A glutamate perched in the short loop between two helices marks this site on bacterial shikimate kinase, a surface where acidic side chains mingle with hydrophobic ones. Every structure and outcome described here comes from computation, and none has been checked by experiment.

The target: MSIILIGFMGAGKSTVAKLLTENFTDLDQLIEEEIEMTIAEFFELFGEADFRKIENEVFELALQKNIIIATGGGIIENPKNLEALDREAGVVFLTADFETLWERISMDLQNVRPLAQDKKAAQLLFEKRKNDYAKVADLTIDVTDKSPEQIVEEIREKWGIN

The starting binder, a 79-residue miniprotein: QKRPSPRGARRVVFYIFRFMEKEVEGISDARFRRRLRSALRAGDFEAVLEILKEHDSKSRKLKLAVRVYRRLLERLRRR

A model of the two together, with the target as the first chain:
């Protein structure tokens, strides 16, 4: 059984996956290895539709390995990925309110652009996506005020994992 | 962690080059298109970038493609 971590950017998917196992799959990293460029570069050159096709192909292959997968925030954007997630029994939605997630995102960006412009766009995207995450989740964990270790313990208790 | 396979990277190099060719052929300004096509076929990426500097923001994808392509070629050479 694969365990698949989903959620908006800033939710801590990679951090939680690292604590669950030494050898988790970061889906975005695996995709970047396949395309030989960053996802941002790919979006700029080839667009989102082509990216979502590659994302689905790489995701479907990763699911065959019965592993722990940390996904990108946009995994639920392609209906084929939604169908794949719905077939799985180990989908974990890491959730928080937008302000909590935005603070984490803002701390990571470290750029000169005004964050206010990006915040409004990010909030609209958060609102667009939140119901799709919830729809396919087998376990939903509010990460607000929880340590990564506490989150990992909840996941392990759900499926009896040591 | 293993580096990307040269076989996989060569596929991406080919795909980016064909993308650049397609972008060049889509340019409506015939003089601009001919200059870019000639430089691209010669593998003169400095000339490609110089020609693109003379033109507007519609060339941003092609500039990025050239930079990604050159970076990938350099990475392959180092392996």

That glutamate is the target's E36, and the binder approaches it with helices 1 and 4. From helix 1, A9, V12 and I16 rest on the target's E36, I35 and M37 respectively, while F19 lies against L45 and F46. From helix 4, L64 covers the target's E41, E44 and L45, V68 meets M37 and E41, and L72 leans on E36. The binder's R71 forms a salt bridge with E41, and its R75 pairs with the E36 carboxylate while hydrogen bonding to that residue's backbone. This design is the first baseline. All swaps are in the binder, and a candidate that improves on the baseline replaces it.

The first candidate, Y15L/A65R/L72V, produces far looser predicted binding than the baseline. Y15 has no stable partner to lose, but A65R puts a long, charged chain where alanine just grazes the target's L45, and L72V shortens a side chain resting on E36. Crowding or lost packing could be responsible, though with no reliable pose for the candidate the swaps cannot be separated.

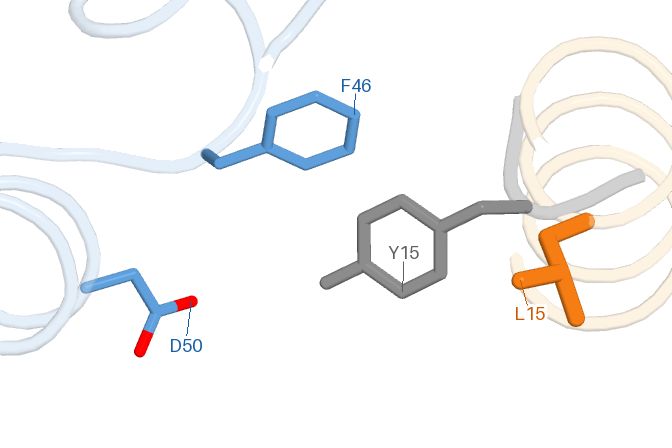
Y15L laid onto the baseline pose near the target's F46 and D50, with the old side chain gray, the new one orange and target residues blue. Each close-up shows one of several predicted models, with close polar atoms joined by dashes; the text follows the consensus of the predictions, so the two can differ.

With Y15R/K61F, the binder likely ranks far below the baseline. Neither original residue does much at the interface, K61 only brushing the target's E44 and L45. The swaps bring a charge near the target's F46 and remove one beside E44, either of which might be unwelcome, but the placement is too uncertain to tell.

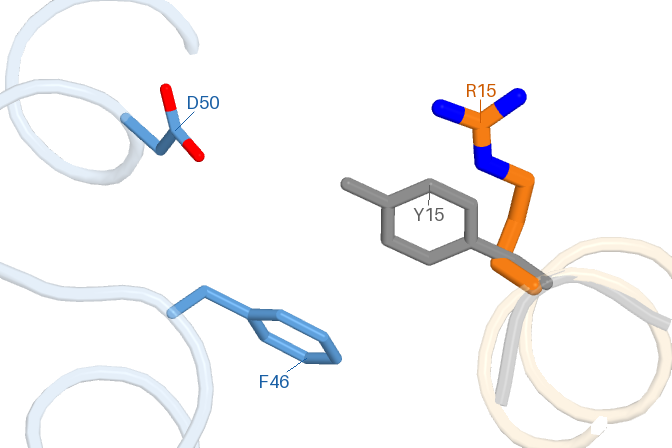
Y15R laid onto the baseline pose, with the target's F46 and D50.

With P4H/L64N in place, the binder is predicted to underperform the baseline badly, and no convincing complex emerges. P4 sits in a loop with no lasting target contact, whereas L64 lies across the target's E41, E44 and L45. Polar asparagine is a poor substitute for that hydrophobic cover, making L64N the likelier culprit, although it is not tested alone.

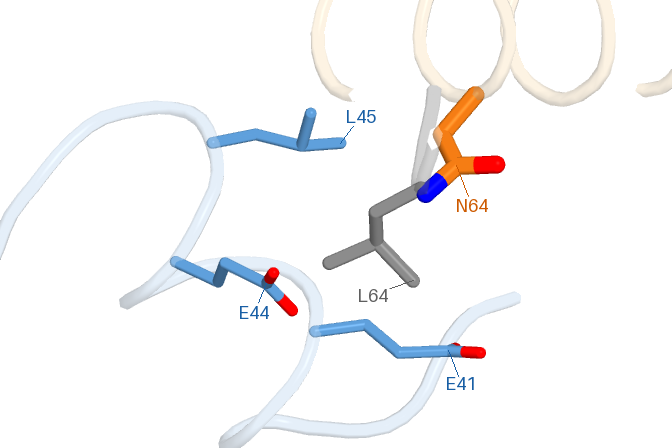
L64N beside the target's E41, E44 and L45.

Carrying Q1S/R75L, the binder is probably much weaker than the baseline, again without a dependable pose. Q1 is a free residue at the terminus, but R75 holds the target's E36 by both side chain and backbone. A leucine side chain offers neither the charge nor the hydrogen bond, so suspicion falls mainly there.

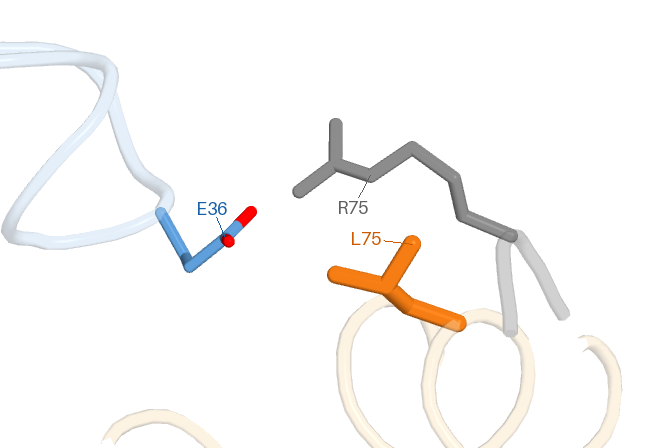
R75L beside the target's E36.

In the presence of G8F, predicted binding appears diminished. Where glycine has no regular partner, the ring lies on the target's E34, E57 and V58. The binder also gains salt bridges from R11 to E57 and from R60 to E44, and its I16 reaches F46, while A9 leaves E36 and V68 leaves E41. The ring seems to shift the whole binder, though the contacts do not make clear why the exchange is unfavorable.

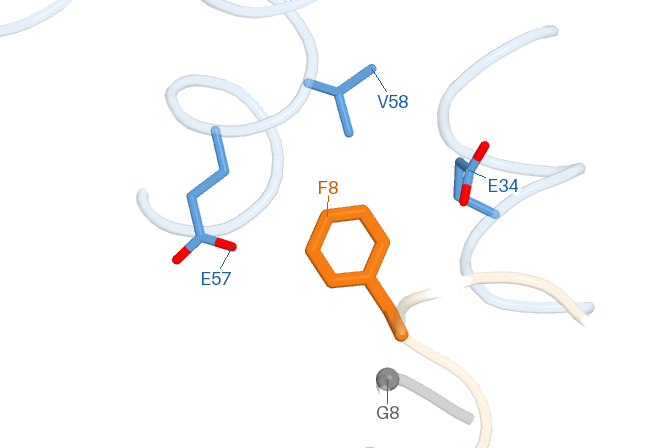
G8F with the target's E34, E57 and V58, the old binder laid onto the new pose.

For A9R/F19Y, the prediction is impaired binding. R9 keeps alanine's contact with the target's E36 and adds a salt bridge, and Y19 stays on L45 and F46, so no obvious loss explains the result. Perhaps the hydroxyl suits those nonpolar neighbors poorly, or R9 competes with the binder's R75 for E36.

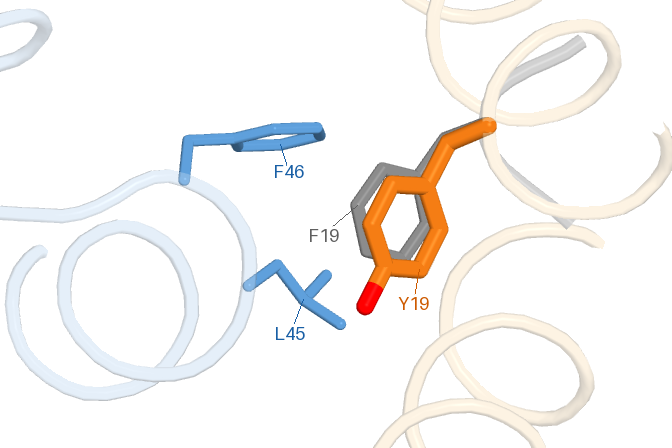
F19Y against the target's L45 and F46.

K2R produces predicted binding about equivalent to the baseline's. The lysine has no consistent contact, and the arginine only skims the target's L30 and E33, while the binder's R60 picks up E44. Keeping the same charge on a peripheral loop seems to matter little, and the starting design remains the baseline.

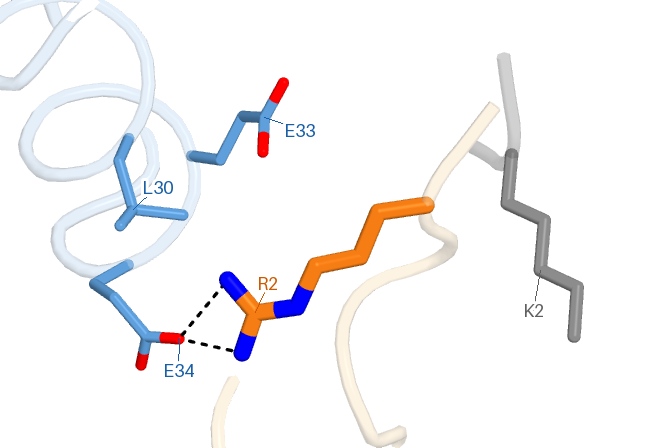
K2R near the target's L30, E33 and E34.

With P4E/Y15M, the binder likely ranks above the baseline. Position 4 stays clear of the target, but M15 settles against the target's F42 and F46, which tyrosine does not steadily engage. The binder's I16 also reaches F46 and its R11 pairs with E57, while A9 loses E36 and L64 loses E41. Flexible, nonpolar methionine fits well against aromatic rings and is the plausible source of the gain, though P4E may contribute. Both swaps enter the baseline.

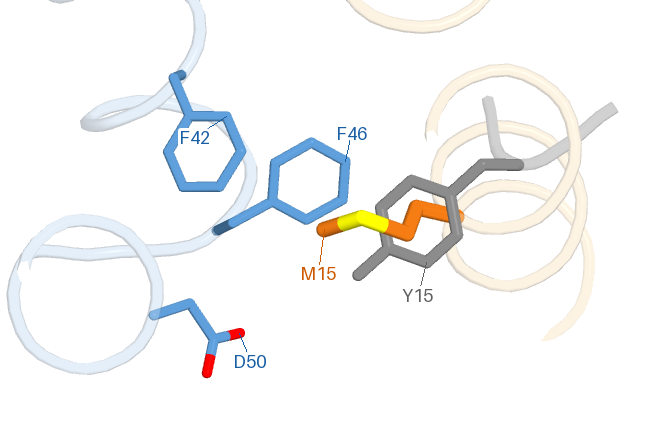
Y15M with the target's F42, F46 and D50.

With K2M/R71A/R75V in place, the binder is expected to fall far short of the new baseline, and it cannot be placed with confidence. K2 hardly touches the target's E33, but R71 and R75 supply the salt bridges to E41 and E36. All three swaps remove positive charge from a binder facing an acidic surface, and this is another heavy loss involving a nonpolar residue at 75.

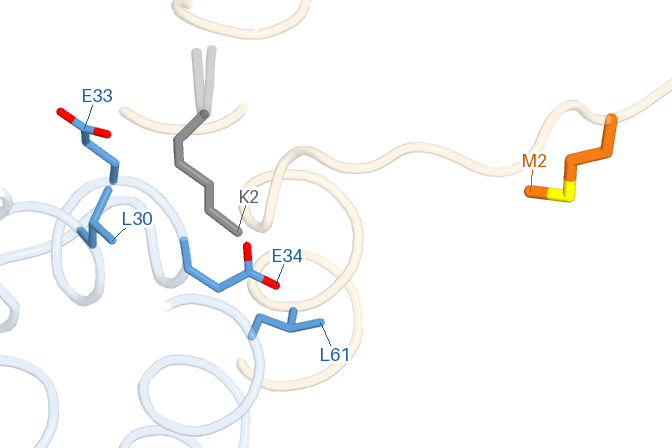
K2M laid onto the baseline pose, near the target's L30, E33, E34 and L61.

Carrying G8E/L64K, the binder is probably far weaker than the baseline. G8 sits just beside the target's E34, where a new carboxylate risks repulsion, and L64 rests on E44 and L45. Lysine might seem suited to those glutamate-rich surroundings, but like asparagine it gives up leucine's branched hydrophobic surface. With no trustworthy pose, either swap could be at fault.

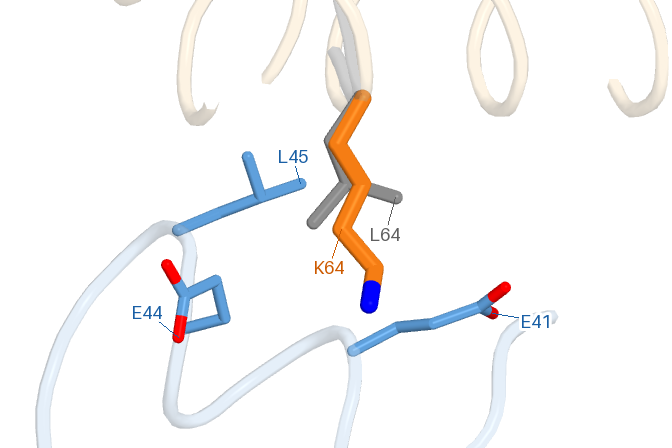
L64K laid onto the baseline pose, with the target's E41, E44 and L45.

In the presence of R11M, computed binding appears reduced. The arginine bridges the target's E34 and E57, whereas methionine lies against I54. The binder's L64 regains E41, but its R75 loses the hydrogen bond to the E36 backbone. In this setting, the new packing apparently fails to repay the polar interactions given up.

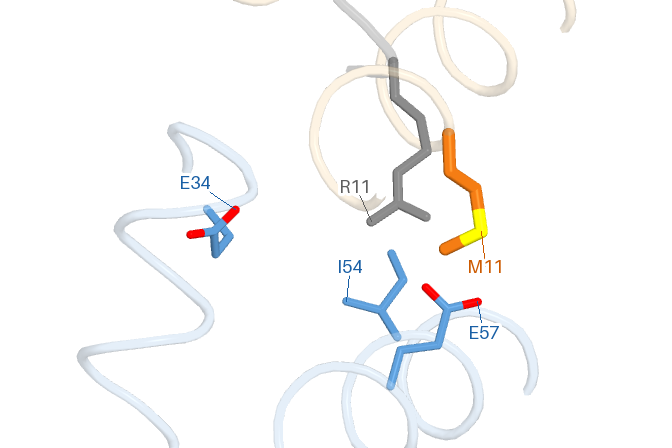
R11M among the target's E34, I54 and E57.

For S5R/G8F/I16V, the prediction is improved binding. R5 gives up serine's faint contact with the target's E34, F8 again covers E34, E57 and V58, and V16 keeps F46 while letting go of M37. The binder's L64 recovers E41, and its R75 now also packs against E36. Since G8F alone is unfavorable in the starting design, context evidently matters: the smaller V16 or the earlier M15 may let the binder accommodate the ring, and R5 adds positive charge. No single swap can be credited, and all three are carried forward.

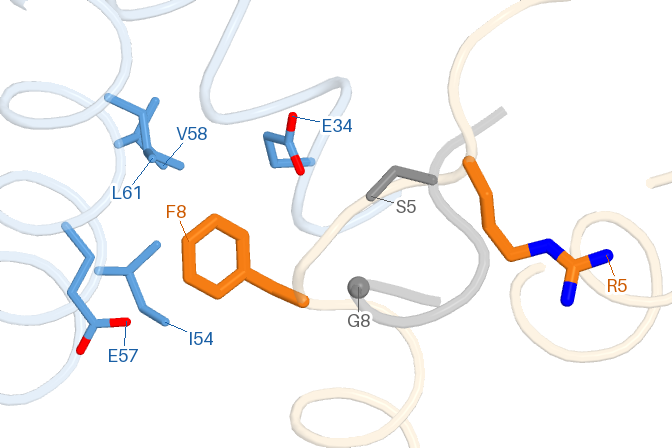
G8F and S5R, with the target's E34, I54, E57, V58 and L61.

K61R leaves predicted binding essentially level with this baseline. Lysine already lies along the target's E44, and arginine keeps that contact while adding hydrogen bonds to the backbone of E44 and L45. Such bonds may gain little if they merely replace water, and the swap is not kept.

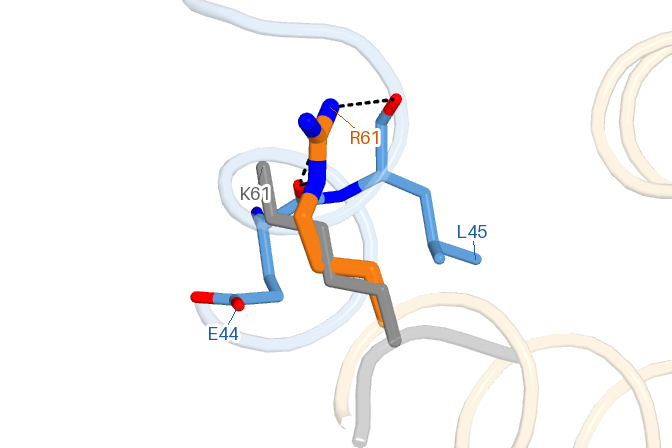
K61R beside the target's E44 and L45.

With R11M/K61R, the binder likely ranks alongside the baseline. R61 makes the same backbone bonds, M11 trades the salt bridge with the target's E57 for packing on I54, and the binder's A65 meets L45. R11M's earlier penalty may be absent because, with F8 on E34, R11 now pairs only with E57 and has less to lose. Compensation by R61 is also possible. The baseline stands.

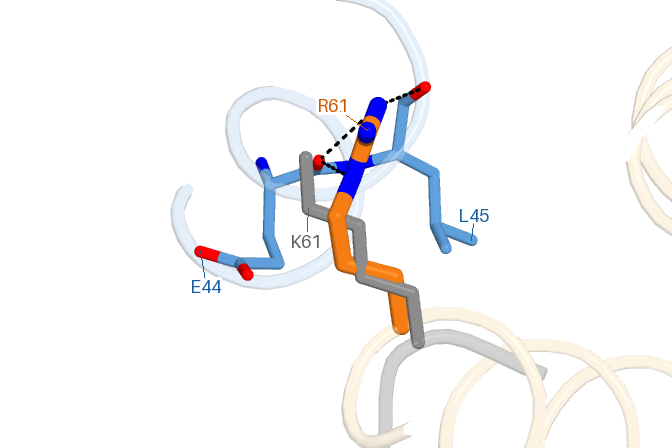
K61R in the R11M/K61R candidate, with the target's E44 and L45.

With V13R in place, the binder is predicted to outperform the baseline. Neither valine nor arginine makes a lasting target contact, and the only addition is the binder's A65 settling on L45, so the contacts hardly explain the gain. Arginine favors a helix more than valine does, and its charge may attract the acidic target from a distance. The swap is kept.

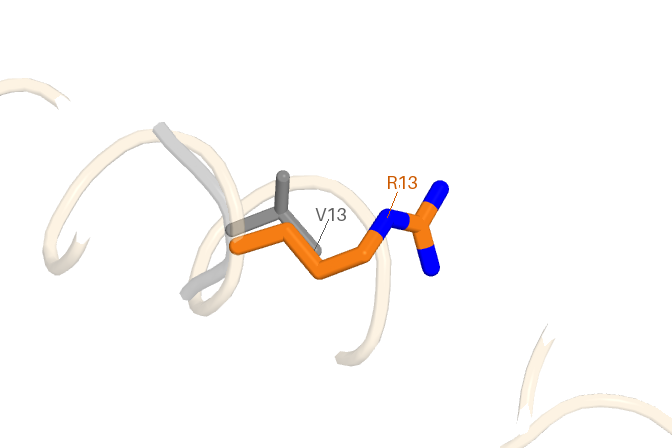
V13R, with no target residue close enough to be drawn.

That candidate is the best of the run. It carries P4E/S5R/G8F/V13R/Y15M/I16V, has a confidently modelled interface, and is predicted to bind far better than the starting design.

The final binder: QKRERPRFARRVRFMVFRFMEKEVEGISDARFRRRLRSALRAGDFEAVLEILKEHDSKSRKLKLAVRVYRRLLERLRRR

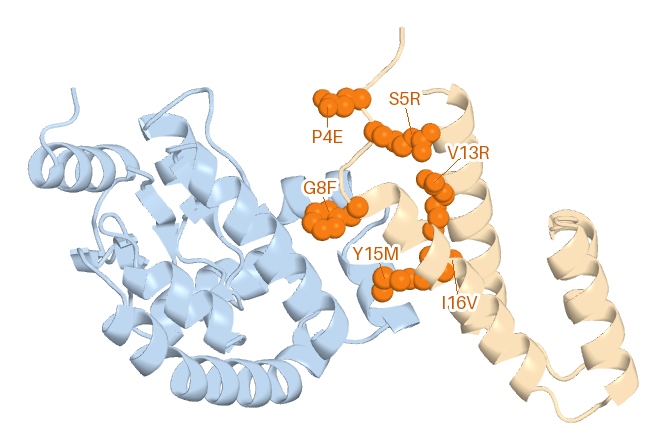
The final complex, with the target pale blue, the binder pale orange and the side chains that differ from the start as orange spheres.

For this target, the predictions favor a hydrophobic center bordered by positive charge. On the binder's helix 1, that means M15, V16 and F19 against the target's F42, L45 and F46 patch, with V12 on I35. F8 can extend the interface over the target's E34, E57, V58 and L61, but it is favored only in company with other swaps. On helix 4, the favored designs keep nonpolar L64, A65, V68 and L72 along the target's L45, M37 and neighboring glutamates.

Around that center, the binder's R71 and R60 pair with the target's E41 and E44, and R75 holds the E36 backbone. Binder position 11 suits an arginine facing E57, though methionine is tolerated in one later setting, while 61 takes lysine or arginine and 13 prefers arginine to valine. The changes to avoid, with the caution that each is seen only in combination, are polar residues at binder position 64, loss of arginine at 71 or 75, an acid at 8, and the pairing of A9R with F19Y. Extra salt bridges or hydrogen bonds do not by themselves ensure better predicted binding, so each swap needs judging in the design that will carry it.